The binder covers a largely hydrophobic surface of a polyketide cyclase from Actinomycetes. Helices supply leucine, valine and aromatic side chains, a proline-rich loop runs alongside, and arginines add positive charge. The binder, a 94-residue minibinder, lays two helices across this surface.

Target sequence: MVKVEVQSVFACTPEAYLEFVMDPERYSEVDDKINDIGWVRRDGDVCQFLFRPSLPGMSLPEPRAVSRMSLTPGERVDVRLAPVARNALNRLVSKFSARFSCVPVDGGIRVTRMISFDFNPVVRWFFEPRVRQALQASVEREHVLAKPLLEQGGQR

Starting binder sequence: DDDDDDDDEEEEEEEEEEFIGIEKFEKLVKVIVRIINAMEDYVERVKKRQGDTEEVEELEEILEEQKEYLMSLKEVLRERRRRFKRRVRRRRRR

Predicted complex (target, then binder):
């Protein structure tokens, strides 16, 4: 299993951060794993979107997939692949989950970004070492890019 | 020479690990081929019942994307086998 968790402090509100995450077109500007968004469908605290995944360390185009994000207001966004036929090969390759969470601290919020892949044993043997290294760097880059965007636009 | 002996043993272990990984990857590709063939049969059956509906068009698009992914995986496998064979040849010539 590859699990990466990165924490940072952002000078913004929980709501500003979590709504930024719930907007795939905006969030994809800082997350290079999300490409070619085809459609976005949001219904309240649930958002689904079609995109082309790009896992760092794997250098292969993947089939387009549908992601499902679930907001718990003020606390977190949980992410899984939607249970649809389009995701069949992605689900064969790995069990994916992610979480974006935040806790109030002095001067803003402490955000925690977690992403986890429990790869099929065969995929794990061949790709997991490359993915683990690159995934950590990718998530750290997400925070570096997201911080100024959120602090610039979400200041109170 | 002692370093060469250690290097030869390490190289042999790496070769064995890579060979096993290539064999496992080939097995995964075969499983993916079976899944795609089953989906192709399903899409064909749906198309026979419905004709060229919007649902069938979407299923065909999904199938095509999965076939493209399969081709990419086969290319990775092919390249890794080629590299492995070259590495074994160089070792034999030493």
């Amino acid at each position: 299993m590859v699990k990466v968790e990165v924490q940072s402090v952002f000078a913004c509100t929980p709501e500003a951060y979590l709504e930024f995450v719930m907007d795939p077109e905006r969030y994809s500007e800082v997350d290079d794993k999300i490409n070619d968004i085809g459609w976005v469908r949001r219904d309240g605290d649930v958002c689904q979107f079609l995109f082309r995944p790009s896992l760092p360390g794997m250098s292969l185009p993947e089939p387009r997939a549908v992601s499902r994000m679930s907001l718990t207001p003020g606390e977190r966004v949980d992410v899984r692949l939607a249970p649809v036929a389009r995701n069949a090969l992605n689900r064969l390759v790995s069990k994916f989950s992610a979480r974006f969470s935040c806790v109030p601290v002095d001067g803003g919020i402490r955000v925690t970004r977690m992403i986890s892949f429990d790869f099929n044993p065969v995929v794990r043997w061949f790709f997991e070492p490359r993915v683990r290294q690159a995934l950590q760097a990718s998530v750290e880059r997400e925070h570096v890019l997201a911080k100024p965007l959120l602090e610039q636009g979400g200041q109170r | 020479d002692d370093d060469d002996d250690d290097d030869d043993e390490e190289e042999e272990e790496e070769e064995e690990e890579e060979f096993i990984g290539i064999e496992k990857f080939e097995k995964l590709v075969k499983v993916i081929v079976r899944i795609i063939n089953a989906m192709e049969d399903y899409v064909e059956r749906v198309k026979k019942r419905q004709g060229d509906t919007e649902e069938v068009e979407e299923l065909e698009e999904i199938l095509e994307e999965q076939k493209e992914y399969l081709m990419s995986l086969k290319e990775v496998l092919r390249e890794r086998r080629r590299r492995f064979k070259r590495r074994v040849r160089r070792r034999r010539r030493r």

All structures and binding effects here are model predictions and should not be taken for experimental findings. Each step edits the parent, meaning the best design so far, and is judged against it.

## Step 1: L28Q/Y69D

The L28Q/Y69D variant is predicted to lose affinity. In the parent, L28 on the binder's first helix rests against target V122, and Y69 on the second helix against target P63 and L89. The variant cannot be placed on the target with confidence, so its contacts are unknown. Polar groups probably suit these nonpolar partners poorly, but either edit could be responsible. The parent stays.

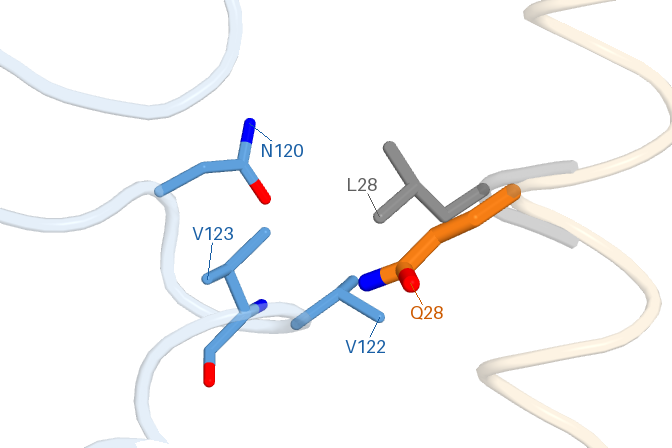
L28Q near target N120, V122 and V123, with the variant laid onto the parent's pose, the old side chain gray, the new one orange and target residues blue. Dashes in these pictures mark polar contacts in a single prediction; the discussion ignores those that don't recur across predictions.

## Step 2: K24G

When K24G is modeled, the complex is stabilized. Lysine and glycine alike only graze target V122, so the site itself explains little. Nearby on the first helix, G21 gains a backbone hydrogen bond to target W125, I22 packs against that tryptophan, and F25 moves from target F126 to V123. Removing the side chain may let this end of the helix settle differently. K24G is carried forward.

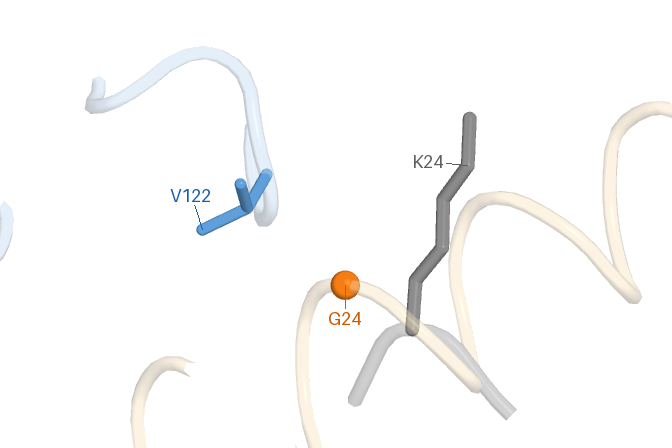
K24G beside target V122.

## Step 3: I35F/E65S

With I35F/E65S, predicted binding falls below the parent's. On the first helix, phenylalanine turns a glancing contact into packing against target A88 and L89. On the second, E65 had formed salt bridges with target R64 and R86 and a hydrogen bond to the R64 backbone; short, neutral serine keeps none of these. Binder Y69 also leaves target L60. Lost charge pairing is a plausible cause, though the edits are not separated. Both are dropped.

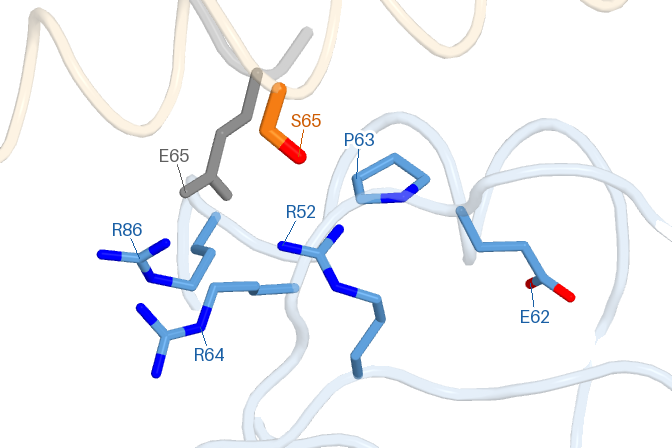
E65S among target R52, E62, P63, R64 and R86.

## Step 4: V76F

The V76F variant gains a great deal of predicted affinity. Valine, on the second helix, reaches only target F126, whereas phenylalanine also meets L60 and F127. The larger ring appears to fill the hydrophobic space between the target's loop and its aromatic helix. Binder F25 now lies against target V122 and F126, and binder Y69 against target P61, while the contacts gained in step 2 disappear. V76F joins the parent.

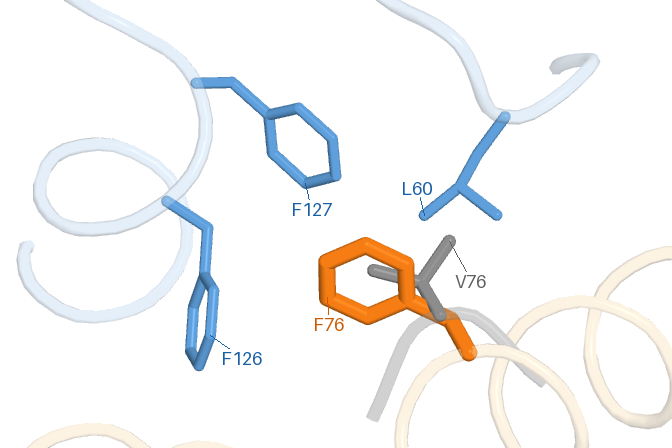
V76F with target L60, F126 and F127.

## Step 5: G21N

Modeling G21N leaves the stability of the complex about the same. Glycine, on the first helix, only brushes target V122, W125 and F126, while asparagine packs against W125 and F126. A polar amide may gain too little from these rings to matter. The parent keeps G21.

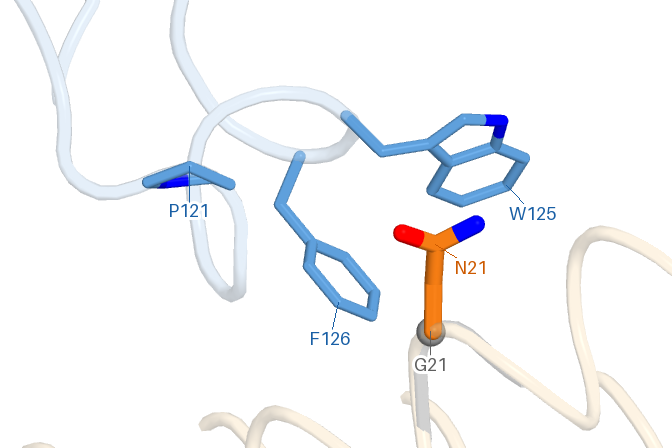
G21N near target P121, W125 and F126.

## Step 6: F76L

F76L sends predicted binding far below the parent's. Leucine still touches target L60 and F127 but loses F126. Binder Y69 comes away from target L89 and V93, and the salt bridge to target R86 passes from binder E61 to E58. Since valine and leucine both fare much worse than phenylalanine, hydrophobicity alone seems insufficient: the site probably needs the ring's size and flat shape. F76 stays.

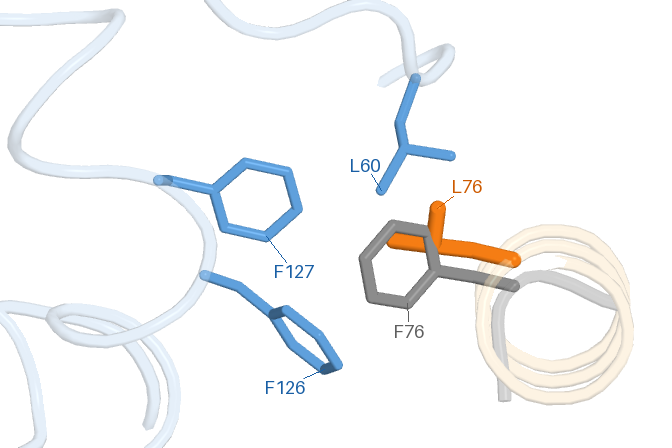
F76L with target L60, F126 and F127.

## Step 7: R80F

The R80F variant suffers a large predicted loss of affinity. R80, one helical turn beyond F76, lies against target F126. Phenylalanine keeps that contact and adds target W125, while binder V31 gains target L92, so the contacts do not explain the loss. Arginine may be better suited to lying on a ring while remaining partly in water. The edit is discarded.

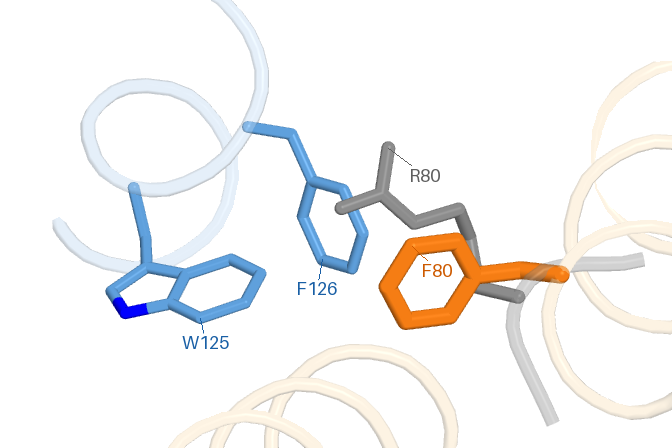
R80F beside target W125 and F126.

## Step 8: I32L/R80Q

In the model, I32L/R80Q strongly destabilizes the complex. Both sites keep their partners: target L89 and L92 for position 32 on the first helix, and target F126 for position 80. However, binder L28 loses target L92 and binder I35 loses target L89. Binder F25 shifts from target V122 to V123 and F127, and binder I22 gains F126. The first helix seems to sit differently, through either edit or both. The parent is unchanged.

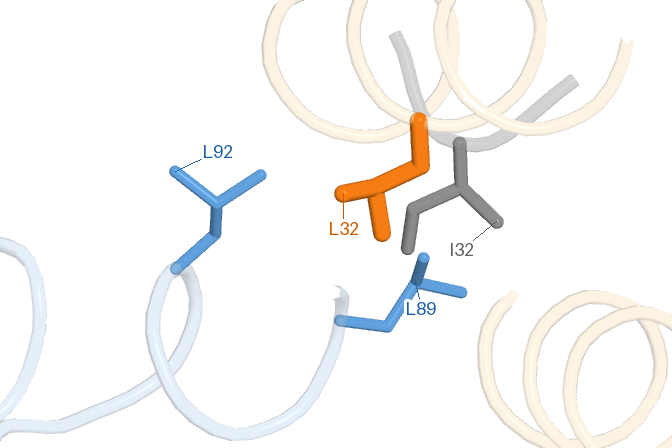
I32L against target L89 and L92.

## Step 9: I32Y/E58R

For I32Y/E58R, computed binding is down sharply. Tyrosine still meets target L89 and L92, but binder I35 and Q66 both lose L89, and Q66 instead hydrogen-bonds to the target R86 backbone. On the second helix, E58 had only skimmed R86; arginine makes no lasting contact, and binder E61 loses its salt bridge to R86. Crowding by tyrosine or repulsion between arginines could each contribute. Neither edit is kept.

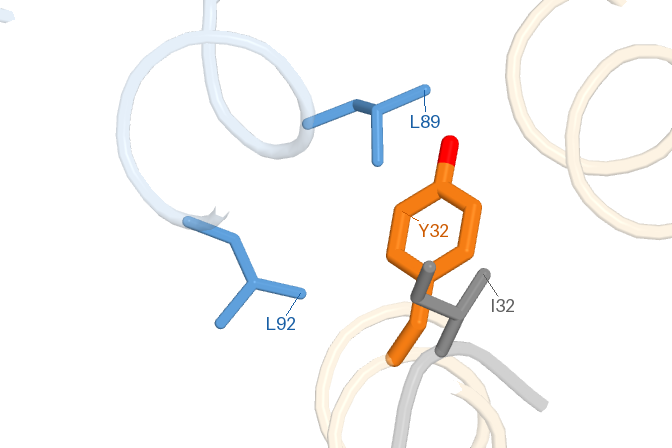
I32Y against target L89 and L92.

## Step 10: G21S/R80F

The G21S/R80F variant is expected to lose affinity. Serine packs against target W125 and F126, which glycine hardly touches, and F80 adds target R130 to the existing F126 contact. Binder F25 and I22 rearrange as in step 8, and binder Y69 leaves target P61. R80F is costly alone, making it the likelier cause; the milder loss here hints that serine offsets some of it. The parent stands.

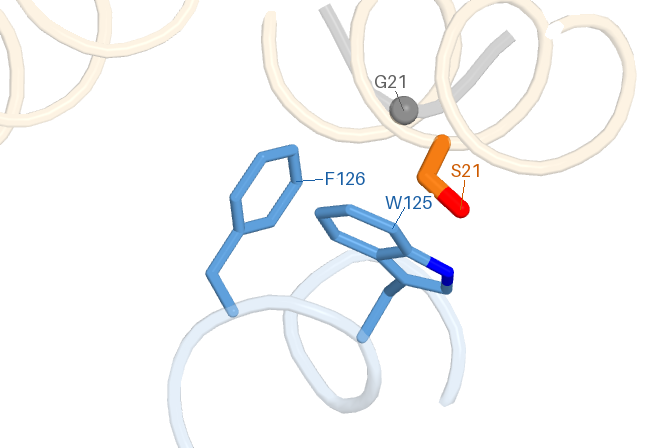
G21S beside target W125 and F126.

## Step 11: E65D/Q66W

When E65D/Q66W is modeled, the complex becomes more stable. Aspartate keeps the salt bridges to target R64 and R86, though it gives up glutamate's packing and backbone hydrogen bond with R64. Next door, glutamine had packed only against target L89. Tryptophan spreads across target P63, R86, A88 and L89 and hydrogen-bonds to the R86 backbone. The broad ring plausibly drives the gain, but neither edit is tested alone. Both are carried forward.

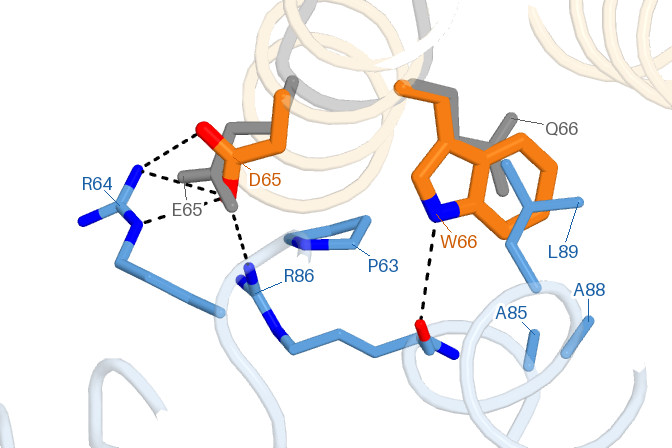
E65D/Q66W among target P63, R64, A85, R86, A88 and L89.

## Step 12: G21N/I35M

With G21N/I35M, predicted binding is roughly level with the parent's. Asparagine again packs against target W125 and F126, and methionine adds target A88 to isoleucine's L89 contact. Meanwhile binder F25 loses target L60, and binder W66 loses its packing and hydrogen bond with target R86. Gains and losses may cancel. Neither edit is adopted.

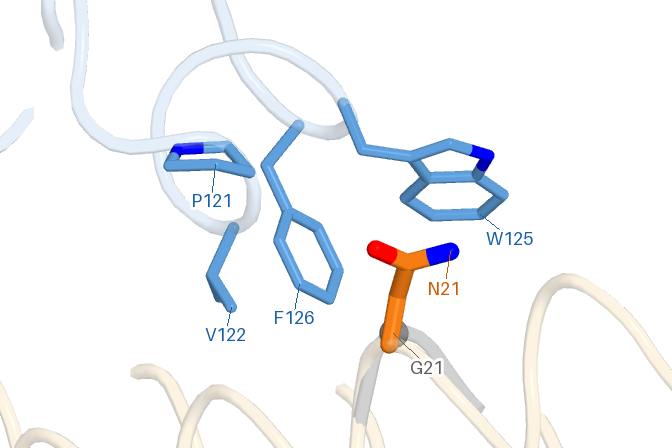
G21N near target P121, V122, W125 and F126.

## Step 13: E75R

The E75R variant keeps about the same predicted affinity. Although position 75 adjoins F76 on the second helix, neither glutamate nor arginine makes steady contact with the target. Neighbors in a helix point in different directions, which probably lets this charge reversal pass unnoticed. E75 stays.

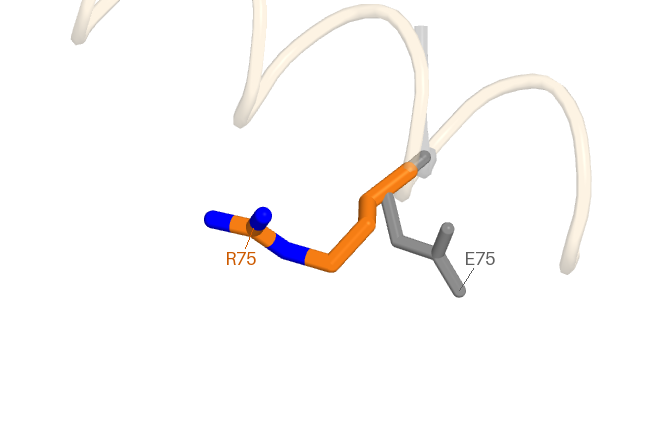
E75R, with no target residue close enough to be drawn.

## Step 14: G24P/E61P

G24P/E61P greatly destabilizes the modeled complex. P24 packs against target V122 and F126, where glycine only grazed V122, but proline at binder position 61 forfeits the salt bridge to target R86. Binder F25, V31 and Y69 gain contacts, while binder E18 loses target W125, W66 loses target P63, and F76 loses target F126. Proline lacks the backbone NH used in helical hydrogen bonding, so either edit may distort its helix. Both are dropped.

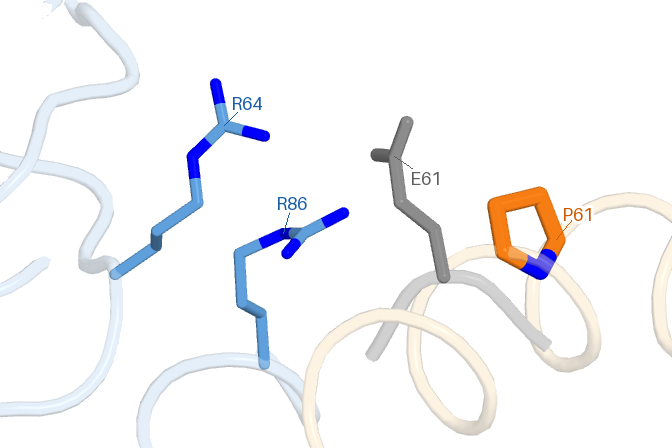
E61P near target R64 and R86.

## Step 15: R83E

R83E leaves computed binding essentially flat. Position 83 lies further along the second helix and has no persistent target partner with either side chain, which likely explains the indifference to charge. The parent keeps R83.

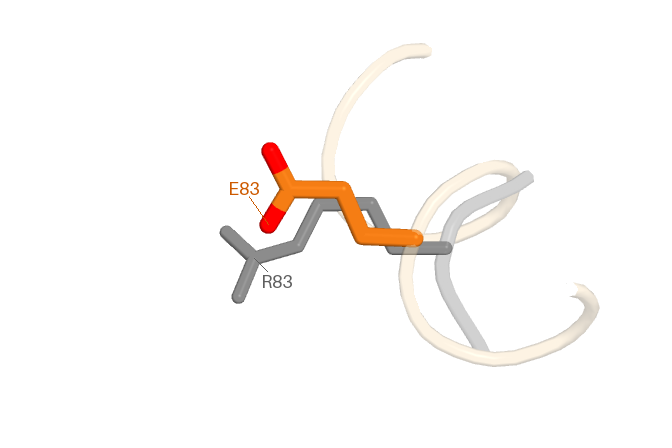
R83E, with no target residue close enough to be drawn.

## Step 16: F25K

The F25K variant is predicted to lose much affinity. F25, on the first helix, packs against target L60, V122 and F126; lysine lies along V123, F126 and F127 instead. Binder D65, Y69 and S72 gain contacts with the target's loop, but binder F76 loses target L60, I32 loses target L92, and W66 loses its hydrogen bond to target R86. A flexible, charged chain is probably a poor substitute for a ring in this hydrophobic cluster. F25 stays.

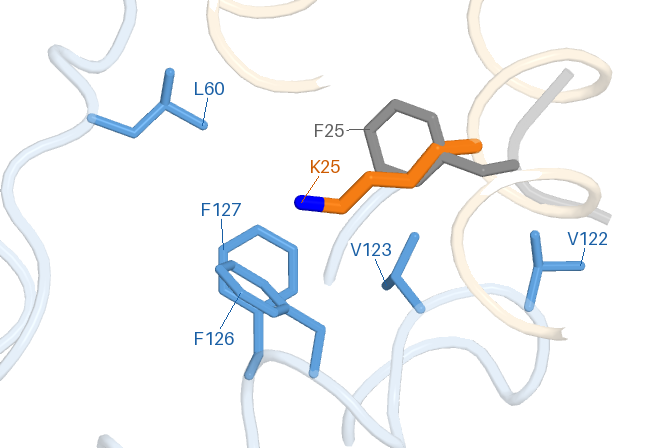
F25K among target L60, V122, V123, F126 and F127.

## What this target wants

The best design is the one from step 11, carrying K24G/E65D/Q66W/V76F. Its modeled interface is confident, and it is predicted to bind far better than the starting design.

Final binder sequence: DDDDDDDDEEEEEEEEEEFIGIEGFEKLVKVIVRIINAMEDYVERVKKRQGDTEEVEELEEILEDWKEYLMSLKEFLRERRRRFKRRVRRRRRR

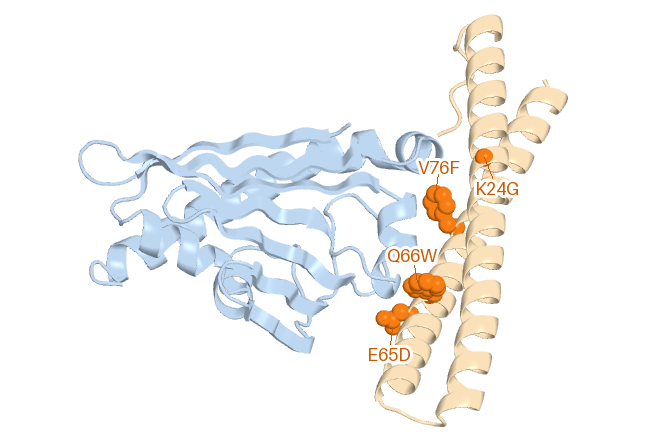
The final complex, with the target pale blue, the binder pale orange and side chains that differ from the start as orange spheres.

Around target L60, F126 and F127, the predictions favor aromatic packing. Phenylalanine at binder position 76 has the clearest support, with F25 sharing the patch and arginine preferred at 80. Glycine is favored over lysine at 24.

Around target R64 and R86, they favor acidic side chains at binder positions 61 and 65, with tryptophan at 66 reaching from the loop to target L89. Binder L28, I32 and I35 cover target L89 and L92, and binder Y69 lies on the loop. The evidence for these positions comes from paired edits and is less certain.

The predictions argue against smaller aliphatic residues at binder position 76, lysine at 25 and phenylalanine at 80, and more tentatively against helix prolines, replacing I32, or polar residues at 28 and 69. Extra contacts at 21 bring no clear benefit, and positions 75 and 83 tolerate charge reversal.